# Editing a minibinder against a bacterial inner membrane protein

The target is a bacterial inner membrane protein, or possibly one domain of it: MGTTARYTVSIARSGLRLRESRIIADLLLQKISDGDWQRKILEENVLQIGNVESIKRIAGLLRYRIEALGESLWLLIRDGDRQQATQTVFAGAVKESPLLGDFMDVVIREQRGLFAPKLENWMWSEYIEVCRGRDPFMPSWGPSTVKRLRSSVFRILSEVGYLKDSRSLMLQNVFIDDQLRHYLREKDEKYALRCLEAME

The starting binder has 74 residues: MSDDEEDEYNREANAEWQEWYAKQQAREIVRAIFKARGLYDGSSDVLREPEFQALQDAAFAVLLPIVQALLPDN

Predicted starting complex, target first:
Amino acid sequence: MGTTARYTVSIARSGLRLRESRIIADLLLQKISDGDWQRKILEENVLQIGNVESIKRIAGLLRYRIEALGESLWLLIRDGDRQQATQTVFAGAVKESPLLGDFMDVVIREQRGLFAPKLENWMWSEYIEVCRGRDPFMPSWGPSTVKRLRSSVFRILSEVGYLKDSRSLMLQNVFIDDQLRHYLREKDEKYALRCLEAME
Amino acid sequence: MSDDEEDEYNREANAEWQEWYAKQQAREIVRAIFKARGLYDGSSDVLREPEFQALQDAAFAVLLPIVQALLPDN
Repeated sequence: MGTTARYTVSIARSGLRLRESRIIADLLLQKISDGDWQRKILEENVLQIGNVESIKRIAGLLRYRIEALGESLWLLIRDGDRQQATQTVFAGAVKESPLLGDFMDVVIREQRGLFAPKLENWMWSEYIEVCRGRDPFMPSWGPSTVKRLRSSVFRILSEVGYLKDSRSLMLQNVFIDDQLRHYLREKDEKYALRCLEAME
Repeated sequence: MSDDEEDEYNREANAEWQEWYAKQQAREIVRAIFKARGLYDGSSDVLREPEFQALQDAAFAVLLPIVQALLPDN
């Protein structure tokens, strides 16, 4: 029996990994073949990931995030400044992970409207229960998985700038790069744009 | 993180990884078919088209039980 769960654990598999994402964007811009991809990732270890068992899973996820974006955004990931590139990879992560995207669109946006100064860990727990109500195919994650997902998401939010850091959980306004915003509007990426703009 | 907490996460993540892996294989098959028919030029825009997505979903439904049968213990 096949299921189409909206929410998955994939966001916990890897943070944004900007350095590695820039490398993958460059490979994709070169139109690398499947064979050359496997050689560069597995044999040459161009991402310099030490755990062999993790290389395929991490590289595959990062590639999927980047391929969810158009080629002009791959240039932004490879060549853009830190803010531009990080926000652009984040857009790919949102498109890959509705767990992340809906957290931005529902929870973060609500806290912005309330002028809340910080996130709280219990907000994550409540959000997970809302997700269970929305997604009849959502896996029944245990407490350590929920905790791991929280840590992964909050770290990513800190990397982008929505949180000052993952210890204080202080919320910060994030103003989306104009070039990225233009692309998302032009390509009618309403969901991704809405998620990224949650703290503007 | 304790060994028990890591084991719980790993079991649940590995179960979902089979599903994610089946999705990637479905995508690769449909991409190859589109390429053979001259409908795929390397652009990510093709991956977003409704027809591509529908075929990817259909391929996924076939591949998932096969992947699960081949990788029963994670």

The site is mostly helical. Target Gly60, Leu61 and Tyr64 offer a packing surface, with positive charges from Arg13, Arg57 and Arg148 and negative ones from Glu67 and Glu96. The binder engages mainly through its first helix, while its second reaches target Lys187 and Glu189.

All structures here are modelled, and every verdict on binding is a prediction drawn from them, not a measurement. Each variant is built on and compared with the reference, the best design so far.

1. Tryptophan in place of Tyr9 comes with lysine in place of Glu12, both in the binder's first helix. Tyr9 rests against target Ala12, Thr145 and Arg148; Glu12 touches target Trp141 and hydrogen-bonds to Thr145 and the Gly142 backbone. The variant ranks lower and has no reliable modelled placement. Lost hydrogen bonds may contribute, but the two edits cannot be separated.

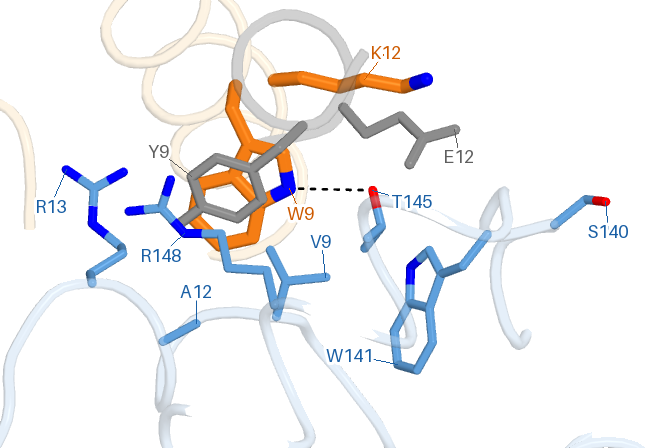
Tryptophan in place of Tyr9 and lysine in place of Glu12 (old side chains gray, new orange), with target Ala12, Trp141, Thr145 and Arg148 in blue. The close-ups each come from a single predicted structure, whose polar contacts are dashed; the text goes by what most predictions agree on, which may be fewer bonds.

2. Further along that helix, tyrosine goes in place of Arg27, which lies against target Tyr64 and forms a salt bridge with Glu67. Predicted affinity is lower. The new contacts are uncertain, but a neutral ring cannot keep the salt bridge, a likely cost.

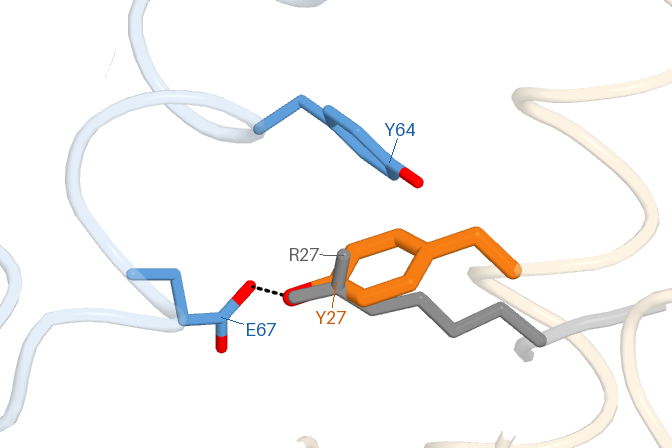
Tyrosine in place of Arg27, with target Tyr64 and Glu67.

3. This variant has asparagine in place of Glu8 and valine in place of Gln24, both on the first helix. Glu8 touches target Gly142 and hydrogen-bonds to Ser144, while Gln24 meets target Tyr64. The pair underperforms in silico, with no dependable binding geometry. Either shorter side chain might fail to reach its partner.

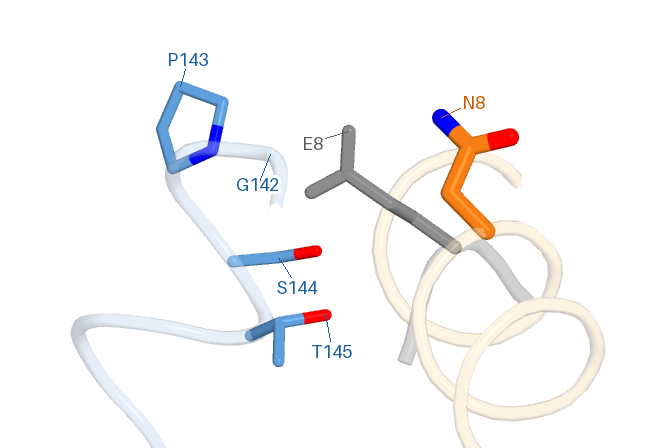
Asparagine in place of Glu8, with target Gly142 and Ser144.

4. Serine in place of Glu8 and threonine in place of Glu12 alter the binder's hydrogen bonding to target Gly142, Ser144 and Thr145. The modelled interaction gets weaker, and the contacts cannot be assigned. Small hydroxyl side chains may lack the reach or charge that glutamate supplies here.

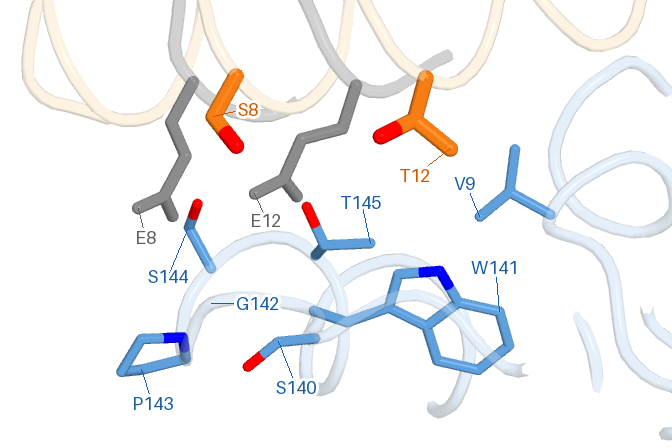
Serine in place of Glu8 and threonine in place of Glu12, with target Gly142, Ser144 and Thr145.

5. On the second helix, glutamate in place of Asp45 lengthens a side chain that forms a salt bridge with target Lys187. Predicted affinity is about the same, and the edit is not kept. Glu45 finds no lasting partner, and binder Trp20 loses touch with target Tyr64, suggesting that neither lost contact is essential.

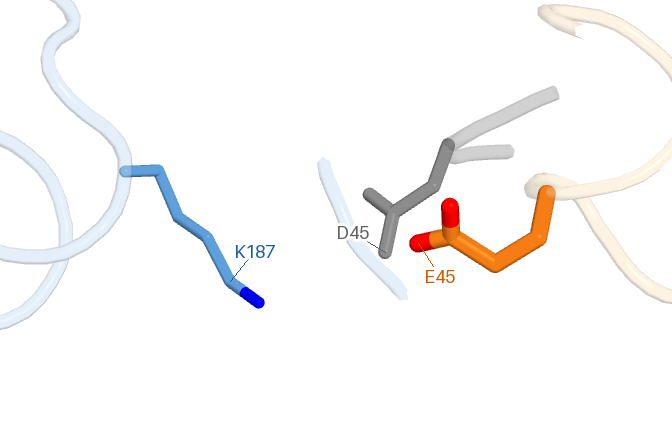
Glutamate in place of Asp45, with target Lys187.

6. Methionine goes in place of Glu12, the binder's hydrogen-bond partner for target Gly142 and Thr145. The modelled interface deteriorates, leaving the binder's position unresolved. Methionine is long and flexible but accepts hydrogen bonds poorly, so length alone seems insufficient.

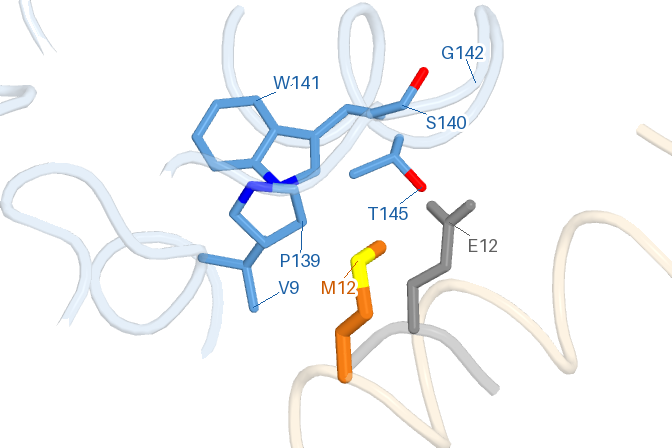
Methionine in place of Glu12, with target Trp141, Gly142 and Thr145.

7. Glutamine in place of Glu12 offers an amide to those same target partners. This variant ranks lower, without a trustworthy model of its contacts. Because glutamine nearly matches glutamate in shape, the charged carboxylate probably matters, which fits every replacement tried here.

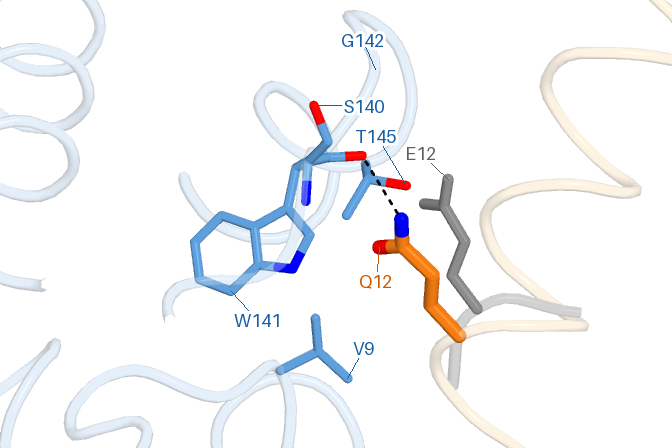
Glutamine in place of Glu12, with target Trp141, Gly142 and Thr145.

8. Asparagine stands in place of Arg31, a first-helix residue that pairs with target Glu67 while sitting near the like charge of target Arg63. The design underperforms in silico, and its docking is uncertain. Losing the salt bridge plausibly outweighs any relief from repulsion.

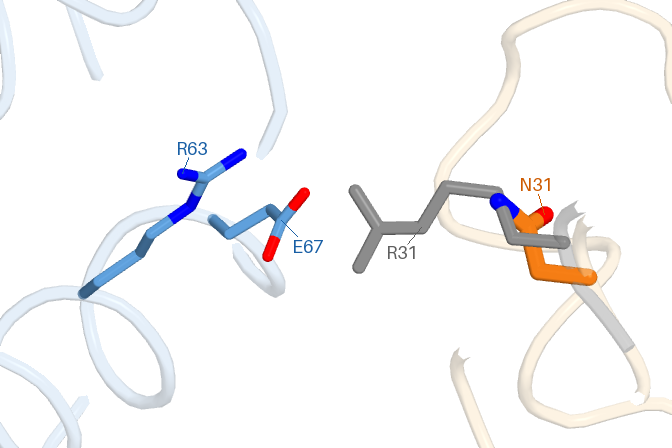
Asparagine in place of Arg31, with target Arg63 and Glu67.

9. Leucine in place of Trp20 accompanies lysine in place of Arg31. On the first helix, Trp20 covers target Arg13, Gly60, Leu61 and Tyr64, and Arg31 pairs with target Glu67. The modelled interface improves, and this becomes the reference. Leu20 nestles against target Arg57, Gly60 and Leu61, while Lys31 keeps the salt bridge. The binder shifts: its Glu12 and Glu16 gain salt bridges to target Arg148 and Arg13 respectively, while its Glu5 and Tyr9 lose some packing. The smaller leucine may permit this reseating, though neither edit is tested alone.

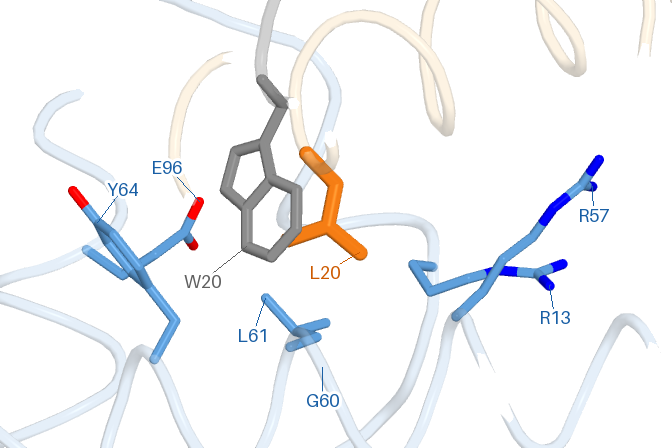
Leucine in place of Trp20, with target Arg13, Arg57, Gly60, Leu61 and Tyr64.

10. Glutamate goes in place of Ala13, a first-helix residue with no consistent target contact. Predicted affinity is higher, and the edit carries forward. Binder Glu13 forms a salt bridge with target Arg148; binder Glu12 gains contact with target Ser144, whose backbone loses a hydrogen bond to binder Glu8. The added acid probably complements this arginine-rich patch.

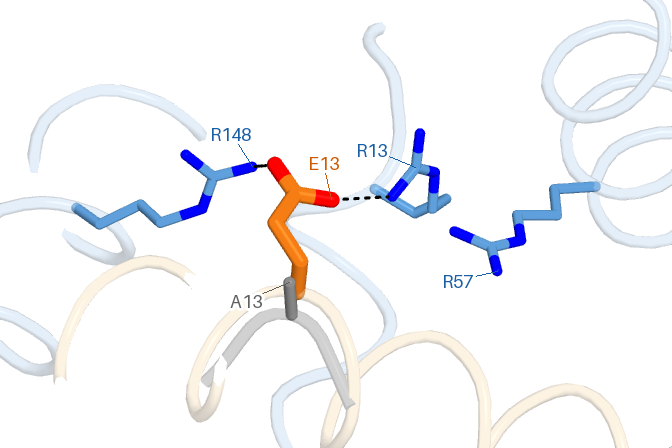
Glutamate in place of Ala13, with target Arg13, Arg57 and Arg148.

11. The second helix receives glutamate in place of Arg48. In the reference, this arginine hydrogen-bonds to the backbone of target Ala68 and Leu69, touches the like-charged Lys187 and pairs with Glu189. The modelled interaction gets much weaker, with no credible bound arrangement. An acid facing target Glu189 likely turns attraction into repulsion.

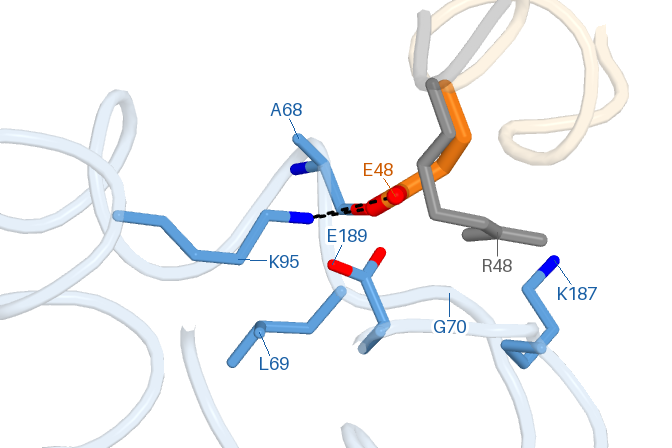
Glutamate in place of Arg48, with target Ala68, Lys187 and Glu189.

12. Alanine in place of Leu20 trims the binder side chain resting on target Arg57 and Leu61. The variant ranks far lower and cannot be placed reliably. A methyl group is probably too small to fill the space that leucine occupies.

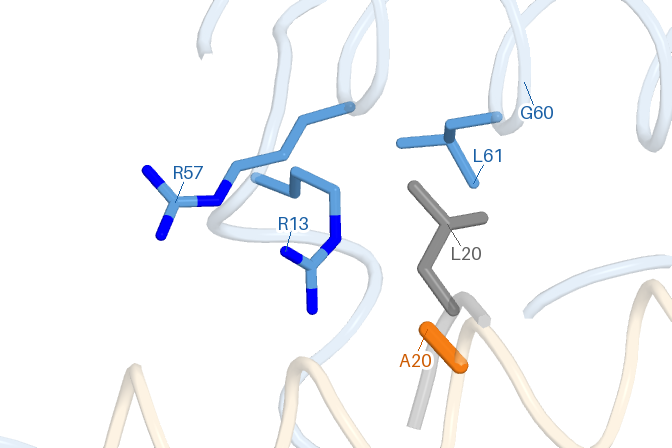
Alanine in place of Leu20, with target Arg57, Gly60 and Leu61.

13. Glutamate in place of Arg27 is combined with arginine in place of Phe60. Arg27 pairs with target Glu67, lies against Tyr64 and hydrogen-bonds to its backbone; Phe60, on the binder's third helix, touches target Thr8. Predicted affinity is far lower, and the new contacts are unresolved. Repulsion from target Glu67 is a plausible cause, but exchanging a nonpolar ring for a charge may also contribute.

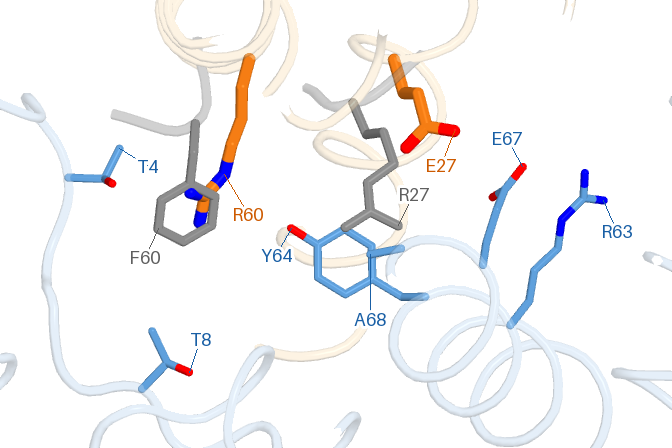
Glutamate in place of Arg27 and arginine in place of Phe60, with target Thr8, Tyr64 and Glu67.

14. Leucine goes in place of Gln24, which now touches target Gly60 and hydrogen-bonds to its backbone. The variant outperforms the reference in silico by a wide margin and replaces it. Leu24 lies against target Gly60 and Tyr64. Binder Glu13, Trp17 and Lys23 gain packing with target Arg13, Lys56 and Glu96 respectively, while binder Glu12 loses contacts at target Ser144 and Thr145. Nonpolar packing seems to suit this surface better than the hydrogen bond. The earlier valine is also nonpolar, but it is shorter and comes with a second edit on a different reference.

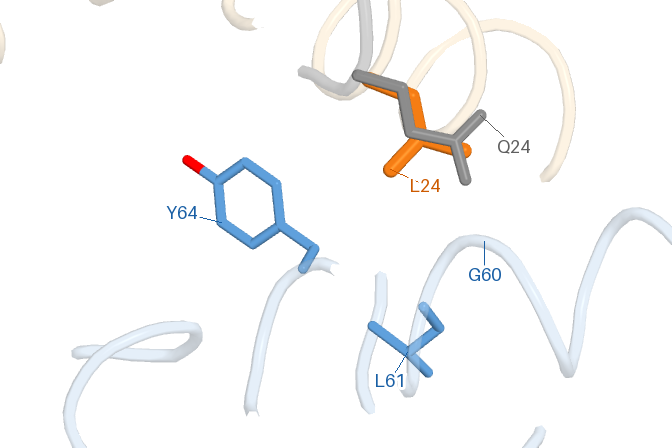
Leucine in place of Gln24, with target Gly60, Leu61 and Tyr64.

15. Asparagine in place of Arg48 changes the binder residue that contacts target Lys187, Glu189 and the Ala68 backbone. The ranking is essentially unchanged, so the reference stays. Asn48 keeps the backbone hydrogen bond and adds one to target Lys95, perhaps offsetting the lost salt bridge. Positive charge thus appears dispensable here, although negative charge is poorly tolerated.

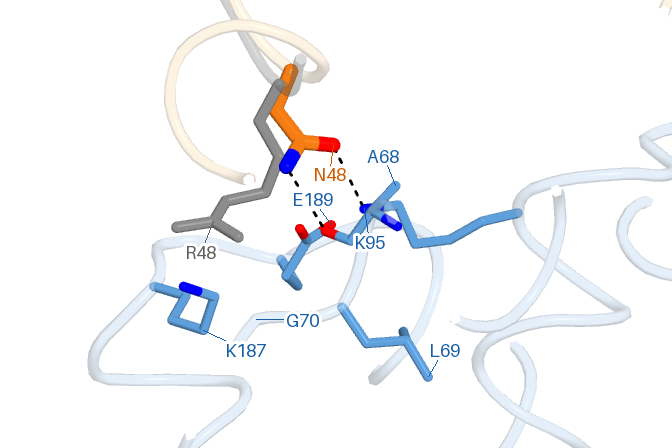
Asparagine in place of Arg48, with target Ala68, Lys95 and Glu189.

The best design is variant 14, carrying Glu13, Leu20, Leu24 and Lys31. It ranks far higher than the start, and its interface is confidently predicted: MSDDEEDEYNREENAEWQELYAKLQAREIVKAIFKARGLYDGSSDVLREPEFQALQDAAFAVLLPIVQALLPDN

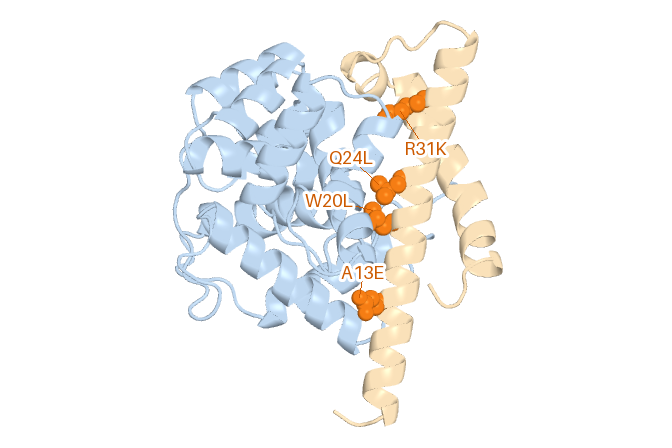
The final complex, with the target pale blue, the binder pale orange and side chains that differ from the start as orange spheres.

The predictions favor a first helix with a nonpolar middle and charged flanks. In the middle, leucines at binder positions 20 and 24 cover target Gly60, Leu61 and Tyr64. On one flank, binder Glu12, Glu13 and Glu16 meet the target's arginines, with Glu13 pairing with target Arg57 in the final model. On the other, long basic side chains suit the target's acids: binder Lys23 pairs with Glu96, and binder Arg27 and Lys31 with Glu67. The roles of positions 16 and 23 rest on modelled contacts alone. On the second helix, position 48 accepts arginine or asparagine, both hydrogen-bonding to the target backbone.

The predictions argue against removing the carboxylate at binder position 12, shrinking position 20 to alanine, giving up the positive charge at 27 or 31, or placing an acid at 48.